The target is a cytidyltransferase-like domain-containing protein from Terriglobia.

Target sequence: MDTRGKIISAVEASRLAATGALVVSGSFDPMLASHAARISGLKREGVPLVVAIATTADTILPARARAELVAGLRAVDYVVESVEGLVPNIRLEPEDAARLEKLIEHVHARQQAASS

Starting antibody Fv, numbered sequentially along each chain: VH: EVQLVQSGAEVKKPGESLKISCKGSGYTFTNYLMHWVRQAPGQRLEWMGSIDTDKDEPAYNQKFKDRFVFSLDTSVSTAYLQISSLKAEDTAVYYCARQKSAYFDYWGQGTTVTVSS VL: DIQMTQSPSSVSASVGDRVTITCSASQGNSKQFNWYQQKPGKAPKLLIYHASTLQSGVPSRFSGSGSGTDFTLTISSLQPEDFATYYCQYLNGDPATFGGGTKLEIK

Computed backbone of the complex, before any changes:
Amino acid sequence: MDTRGKIISAVEASRLAATGALVVSGSFDPMLASHAARISGLKREGVPLVVAIATTADTILPARARAELVAGLRAVDYVVESVEGLVPNIRLEPEDAARLEKLIEHVHARQQAASS
Amino acid sequence: EVQLVQSGAEVKKPGESLKISCKGSGYTFTNYLMHWVRQAPGQRLEWMGSIDTDKDEPAYNQKFKDRFVFSLDTSVSTAYLQISSLKAEDTAVYYCARQKSAYFDYWGQGTTVTVSS
Amino acid sequence: DIQMTQSPSSVSASVGDRVTITCSASQGNSKQFNWYQQKPGKAPKLLIYHASTLQSGVPSRFSGSGSGTDFTLTISSLQPEDFATYYCQYLNGDPATFGGGTKLEIK
Repeated sequence: MDTRGKIISAVEASRLAATGALVVSGSFDPMLASHAARISGLKREGVPLVVAIATTADTILPARARAELVAGLRAVDYVVESVEGLVPNIRLEPEDAARLEKLIEHVHARQQAASS
Repeated sequence: EVQLVQSGAEVKKPGESLKISCKGSGYTFTNYLMHWVRQAPGQRLEWMGSIDTDKDEPAYNQKFKDRFVFSLDTSVSTAYLQISSLKAEDTAVYYCARQKSAYFDYWGQGTTVTVSS
Repeated sequence: DIQMTQSPSSVSASVGDRVTITCSASQGNSKQFNWYQQKPGKAPKLLIYHASTLQSGVPSRFSGSGSGTDFTLTISSLQPEDFATYYCQYLNGDPATFGGGTKLEIK
């Protein structure tokens, strides 16, 4: 499947949002199985689903590479390489940050137990 | 900071032409639709149309399909409104506005155009 | 095309009053409705987007509500700086349609 046709400009994404498309943001650096499952559960019949790729100072993968991976998801109708110009209906970034914070706490607890 | 800065006031005679500029700064110019809005003295806001700043593709309100041309110079983050064959009824304040999602979050300060004989 | 009816066209009120402005559309949904404030000689300023979300920096005395195609802007306790003209807006991709405006004047 050629997923390059799903990657759109920020202006095109903004027009879709204005007509009722569901906009989901995330870093996807990298894309996880949990992201794919979350996005699949958000898809609704007759409602275009647009994923906006968020980039931070800590981002490792280029936005285009992440967009191409996300475009491979069957539930995703369109992908845009930036969040700029959009107001996401659903933001996955806080969910990922919370998940990472819990993992760090778990690793610290195991390291302290192992050193004793 | 996001800013939209428009060119200065214009006083013109019927039949002349003008070109209003709207320079965007503090953001990625090609990521946002730019809109033009007219307000005749004492009147309501009137949407004129928009331009896709990435594809350089205008879309006009039916009322403004003649004599009004939207254009861009993305190298200087500037949108333009050109009005030809000016009429007295073109006397108005002309605003540019940036679209974010489904709303206009920033507006230019307006350009007052006066067309009189 | 979207028909927008904004009422009233003008309101006379005193500082401290509660003011309600309504906007009715022939179609659309809450994510496409916005409110702007315009003071004399100034560009419009966004107050509320998506029917009820307050723009950053806008005082909490402003609120928006609505369902279906009927939307309301409320100012809970009018302040001197609130005397202005208010516009509702529908934005559906390409077309943007403004209401006729409501001029809020000091009584």

All structures and binding outcomes here come from computation, and none has been measured.

## Trial 1

VH K55T replaces a lysine salt-bridged to target Glu12, and VH K100N replaces one resting against target Gly85. The pair is predicted to weaken binding. Thr55 makes no lasting contact, Asn100 only grazes the target, and VH Tyr32 loses its hydrogen bond to target Glu84. Shorter side chains may loosen the fit, though neither edit can be blamed alone. The starting design remains the current lead.

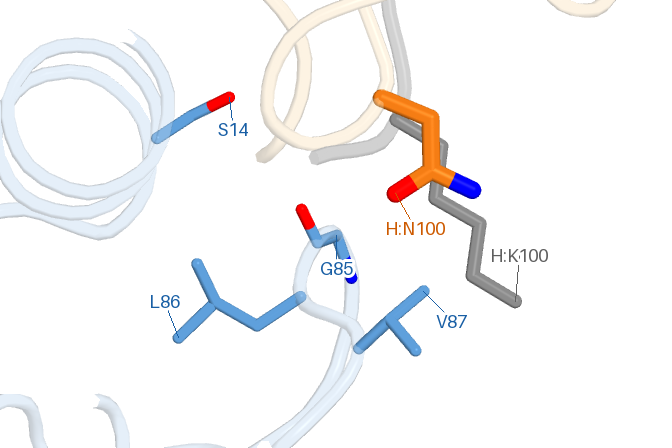
VH K100N near target Ser14 and Gly85 to Val87, with the old side chain gray, the new one orange and target residues blue. These views use one predicted model apiece and draw its polar contacts as dashes; the description keeps to bonds found in a majority of the models.

## Trial 2

VH K55Y changes the same Glu12 partner, while VH S101P replaces a serine that touches target Val87 and hydrogen-bonds through its backbone to target Ser14 and Gly85. This variant is predicted to bind far worse and has no reliable pose. Proline lacks a backbone NH and restricts the loop's shape, which could disrupt those bonds, but Tyr55 may contribute too.

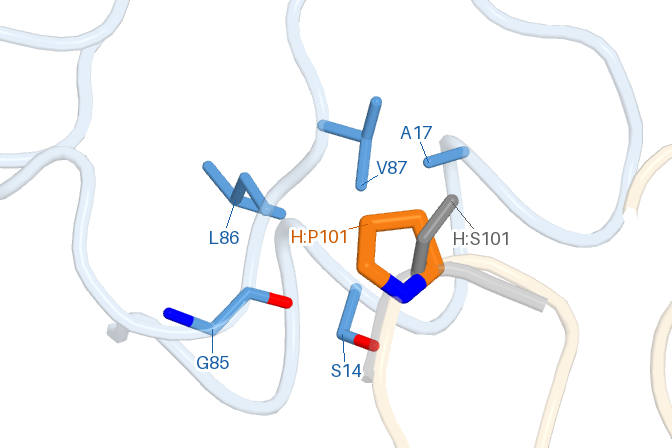
VH S101P laid onto the earlier pose, near target Ser14, Gly85 and Val87.

## Trial 3

VL Q32L replaces a glutamine hydrogen-bonded to the backbone of target Ala18, and VL G93N replaces a glycine that brushes Ala18 and Thr19. Together they are expected to reduce affinity. Both new side chains touch the target, but leucine cannot make the hydrogen bond, and the salt bridge from VL Asp94 to target Arg15 disappears. The added packing apparently does not repay the lost polar contacts.

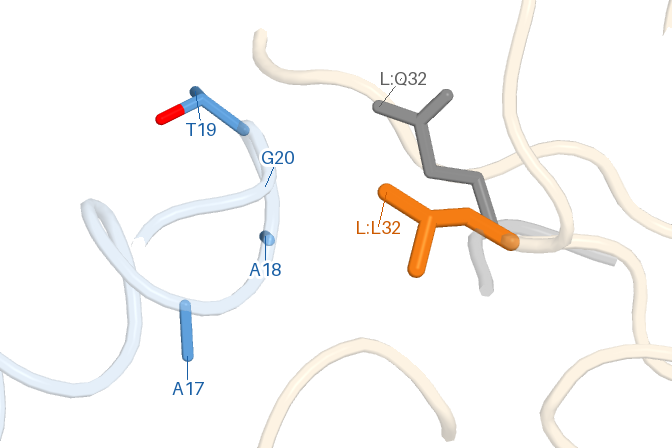
VL Q32L beside target Ala17 to Gly20.

## Trial 4

VH L33V shortens a leucine lying against target Val11 and Arg15, and VL Q32Y changes the Ala18 hydrogen-bond partner. The combination is predicted to be very harmful. Without a dependable pose, the cause is uncertain: valine may fall short of the helix, or tyrosine's rigid ring may crowd it.

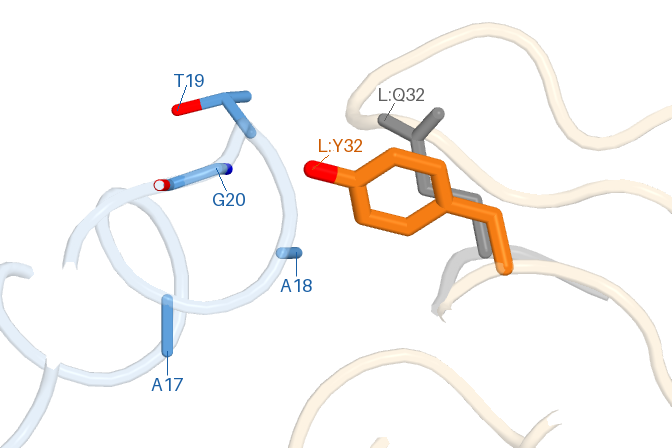
VL Q32Y with target Ala17 to Gly20.

## Trial 5

VH Y103F removes the hydroxyl from a ring that sits on target Val87, and VL N92K changes a residue barely reaching target Ala18 and Thr19. These edits are predicted to strengthen binding, and both enter the current lead.

Phe103 stays on Val87, while Lys92 remains peripheral. VH Ser101 trades packing on Val87 for a hydrogen bond to its backbone, and VL Tyr49 now touches that valine, although the bridge from VL Asp94 to target Arg15 is lost. A better fit around the hydrophobic valine is plausible, but neither edit is isolated.

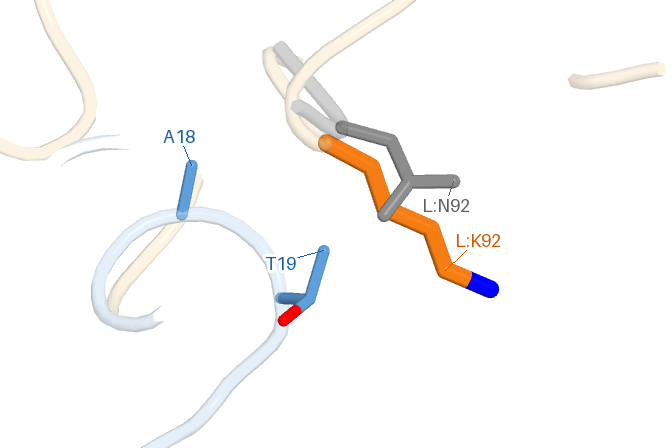
VL N92K near target Ala18 and Thr19.

## Trial 6

VH A102S adds a hydroxyl to an alanine touching target Ala18, and VL S52D changes a residue with no persistent contact. The pair is predicted to be harmless but brings no gain, so it is not kept. Ser102 still meets Ala18 and Asp52 stays clear, suggesting that either small side chain fits at VH 102.

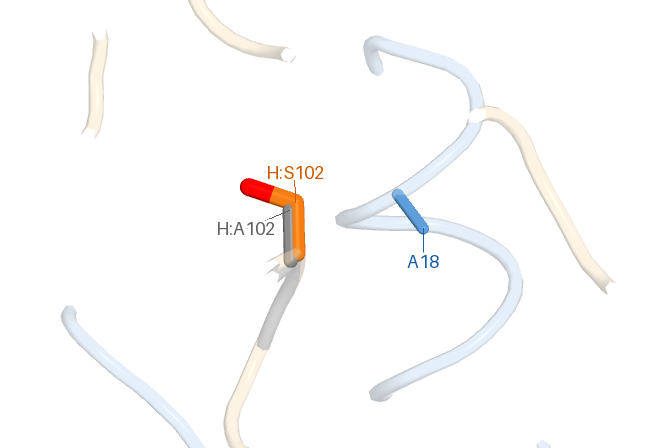
VH A102S against target Ala18.

## Trial 7

VL N29D alters a residue off the interface, and VL Q32N shortens the amide bonded to target Ala18. Predicted binding is about the same, and the current lead stands. Asp29 makes no steady contact, while Asn32 keeps the hydrogen bond, so the shorter amide seems to reach far enough.

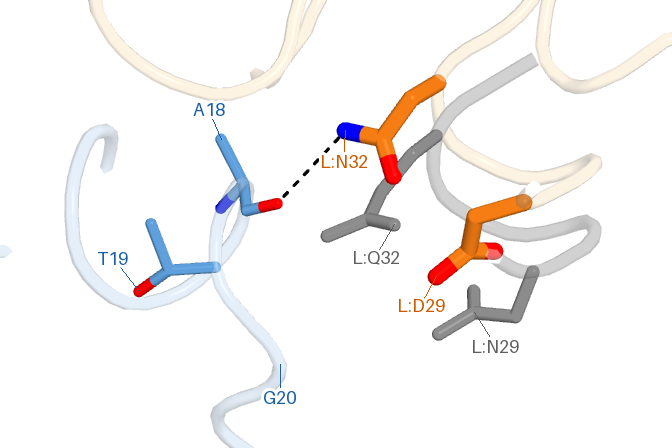
VL Q32N and N29D, with target Ala18 to Gly20.

## Trial 8

VL Q32N, at the Ala18 contact, is now paired with VL F33L, whose phenylalanine does not engage the target. Little change in affinity is expected, and neither edit is retained. Asn32 again bonds to Ala18 and Leu33 stays out of contact, leaving the interface much as it was.

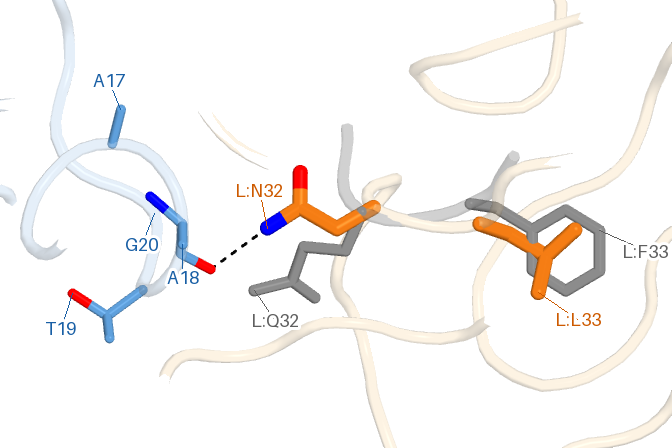
VL Q32N and F33L, with target Ala17 to Gly20.

## Trial 9

VH K55L replaces the lysine bridging to target Glu12, and VL G93H enlarges a glycine that skims target Ala18. The result is predicted to bind worse than the current lead. Leu55 loses contact, His93 lies against target Arg15, and VH Ser101 gives up its bond to the target Val87 backbone. Both side chains tried at VL 93 accompany a setback, hinting that the loop favors glycine, although each comes with another edit.

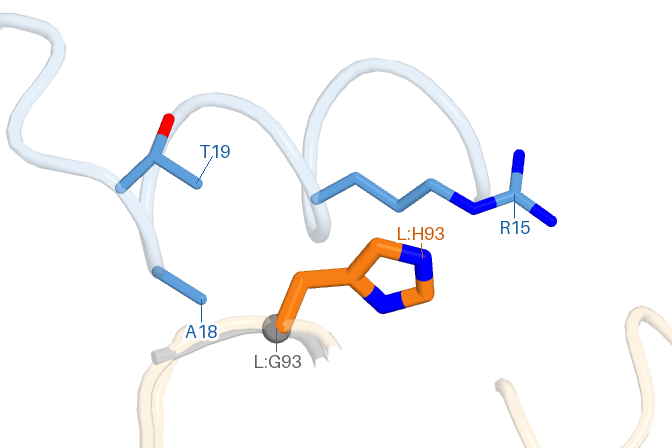
VL G93H near target Arg15, Ala18 and Thr19.

## Trial 10

VL S30K changes a serine with no stable contact, alongside VL Q32N at the Ala18 hydrogen bond. The edits are predicted to be neutral and are not adopted. Lys30 finds no partner and Asn32 preserves the bond, so the extra charge appears to add little.

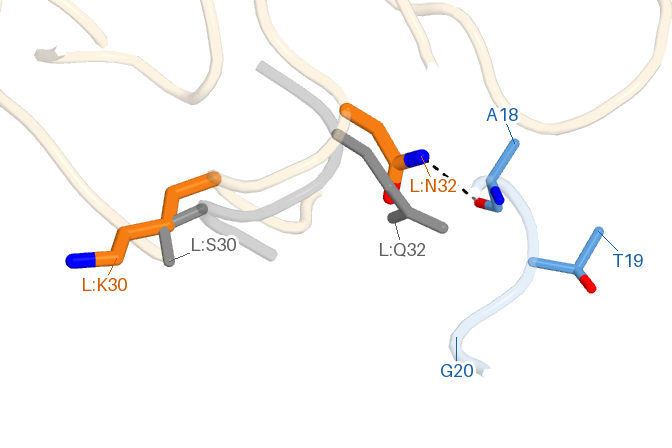
VL Q32N and S30K, with target Ala18 to Gly20.

## Trial 11

VH Y27I replaces a tyrosine at the edge of target Glu84. VH N31D replaces an asparagine that hydrogen-bonds to Glu84 and touches target Ala10. The pair is predicted to be harmful.

Ile27 is out of contact, and Asp31 keeps only Ala10. VH Thr28 also lets go of Glu84, and VH Tyr32 loses its bond to the target Gly85 backbone. Aspartate probably repels the glutamate that asparagine could donate to, though losing the Tyr27 ring may also reshape the loop.

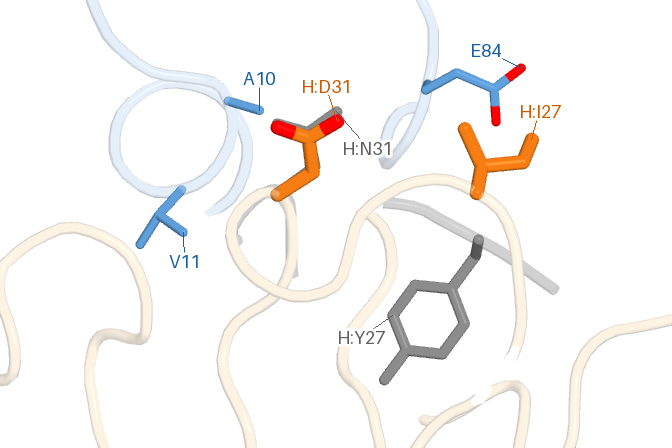
VH N31D and Y27I, with target Ala10, Val11 and Glu84.

## Trial 12

VH K55S removes the lysine paired with target Glu12, and VH F103L replaces the ring on target Val87. Affinity is expected to hold roughly steady, so the current lead is unchanged. Ser55 loses contact and Leu103 only grazes Val87, but VH Ser101 now packs there and VL Asp94 regains target Arg15. These gains may offset the losses. The Glu12 bridge looks dispensable, which cautions against blaming earlier setbacks on its loss alone.

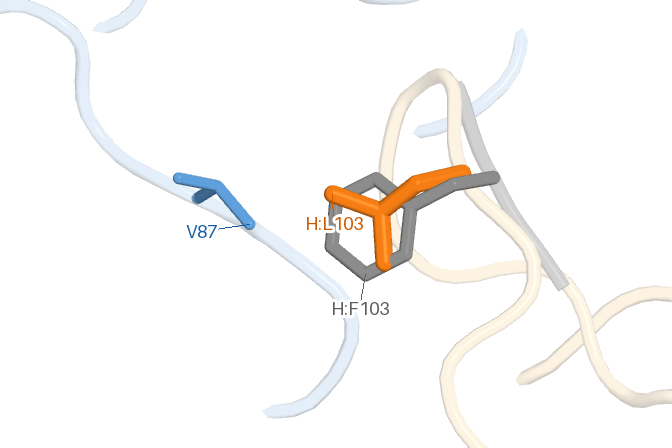
VH F103L beside target Val87.

## Trial 13

VL Q32N, at the bond to target Ala18, comes with VL P95T, replacing a proline that makes no steady contact. This pair is expected to enhance affinity, and both edits join the current lead.

Asn32 keeps its bond and Thr95 stays off the target. However, VL Gly93 now forms a backbone-to-backbone hydrogen bond with Ala18, and VL Asp94 packs and salt-bridges with target Arg15. Meanwhile, VH Leu33 and Asp52 stop packing on Arg15, and VH Lys55 releases target Glu12. Since Q32N is predicted neutral in its other pairings, removing the proline may be what lets CDR-L3 settle against the helix, but P95T is not tested alone.

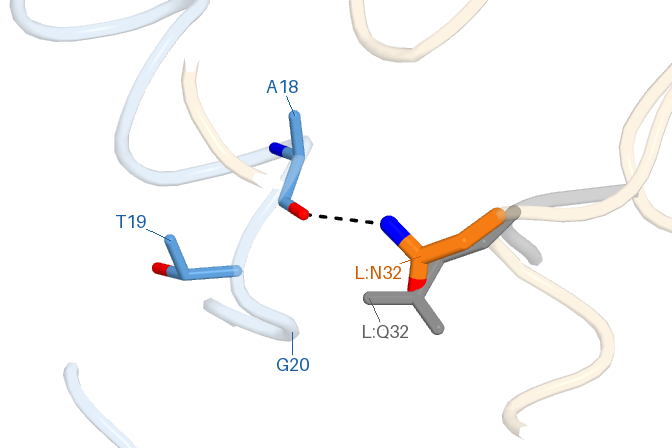
VL Q32N beside target Ala18 to Gly20.

## Trial 14

VH K100Y replaces a lysine lying along target Gly85, Leu86 and Val87. VH S101R replaces the serine hydrogen-bonded to target Ser14, Gly85 and Val87. Binding is predicted to weaken sharply, and no trustworthy pose emerges. Bulky neighbors probably cannot fit where CDR-H3 approaches the target backbone so closely.

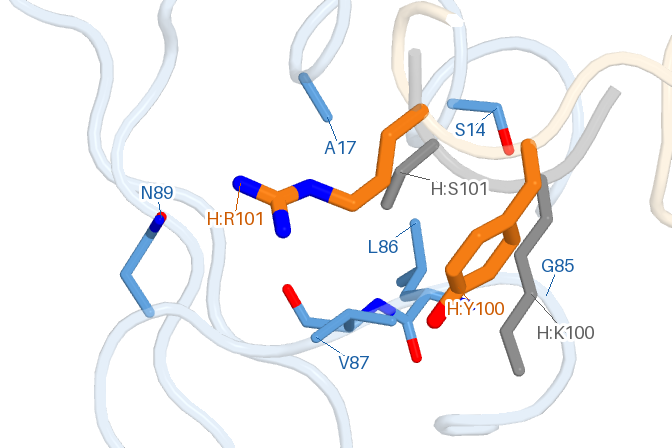
VH S101R and K100Y, with target Ser14, Ala17, Gly85 to Val87 and Asn89.

## Trial 15

VL N32R lengthens the residue bonded to target Ala18, and VL K92N restores asparagine at the fringe of Ala18 and Thr19. The variant is predicted to bind about as well as the current lead and is not kept. Arg32 retains the bond and adds packing on both target residues, while Asn92 remains marginal. A flexible hydrogen-bond donor seems to suit VL 32 across a range of lengths.

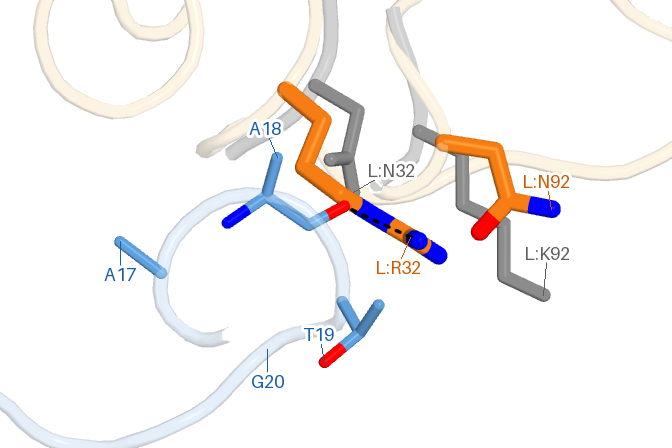
VL N32R and K92N, with target Ala17 to Gly20.

## Trial 16

VH K100P replaces the lysine along target Gly85 to Val87, and VL N32Q restores glutamine at the Ala18 bond. The pair is predicted to be harmless, with no advantage over the current lead. Pro100 makes only light contact, while Gln32 keeps the bond and packs on target Ala18 and Thr19. VL Lys31 also bonds to the target Gly20 backbone, so VL may compensate for looser VH contacts. Lysine at VH 100 appears not to be essential.

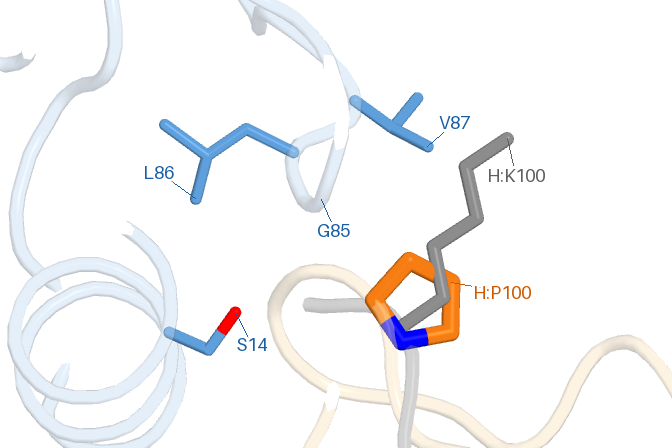
VH K100P near target Ser14 and Gly85 to Val87.

## What the target wants

The best design comes from trial 13 and carries VH Y103F with VL Q32N, N92K and P95T. It is predicted to bind far better than the start, with a confidently modelled interface.

Final sequence: VH: EVQLVQSGAEVKKPGESLKISCKGSGYTFTNYLMHWVRQAPGQRLEWMGSIDTDKDEPAYNQKFKDRFVFSLDTSVSTAYLQISSLKAEDTAVYYCARQKSAFFDYWGQGTTVTVSS VL: DIQMTQSPSSVSASVGDRVTITCSASQGNSKNFNWYQQKPGKAPKLLIYHASTLQSGVPSRFSGSGSGTDFTLTISSLQPEDFATYYCQYLKGDTATFGGGTKLEIK

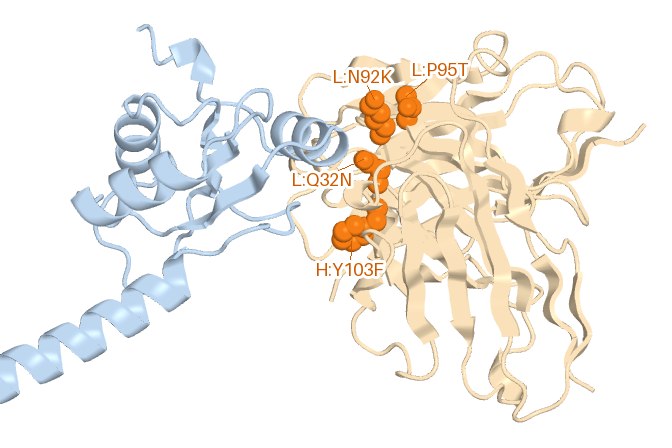
The final complex, with the target pale blue, the binder pale orange and side chains that differ from the start as orange spheres.

Because every trial pairs edits, preferences at single positions are inferences. Along the target's Glu84 to Val87 loop, the predictions favor hydrogen-bond donors at VH Thr28, Asn31 and Tyr32 facing Glu84. They also favor a small serine at VH 101, bonding to the loop backbone and Ser14, and a hydrophobic side chain at VH 103 on Val87, phenylalanine in the best design.

Along the target helix, they favor keeping VH Leu33 on Val11, a small VH 102 against Ala18, and acidic VH Asp52 and VL Asp94 beside Arg15. The Ala18 backbone suits a donor such as asparagine, glutamine or arginine at VL 32, together with glycine at VL 93 in a loop carrying Thr95. The bridge to target Glu12 appears optional.

The predictions argue against negative charge facing Glu84, proline or arginine at VH 101, and tyrosine at VH 100. Leucine or tyrosine at VL 32, valine at VH 33 and larger residues at VL 93 also appear only in variants predicted to bind worse.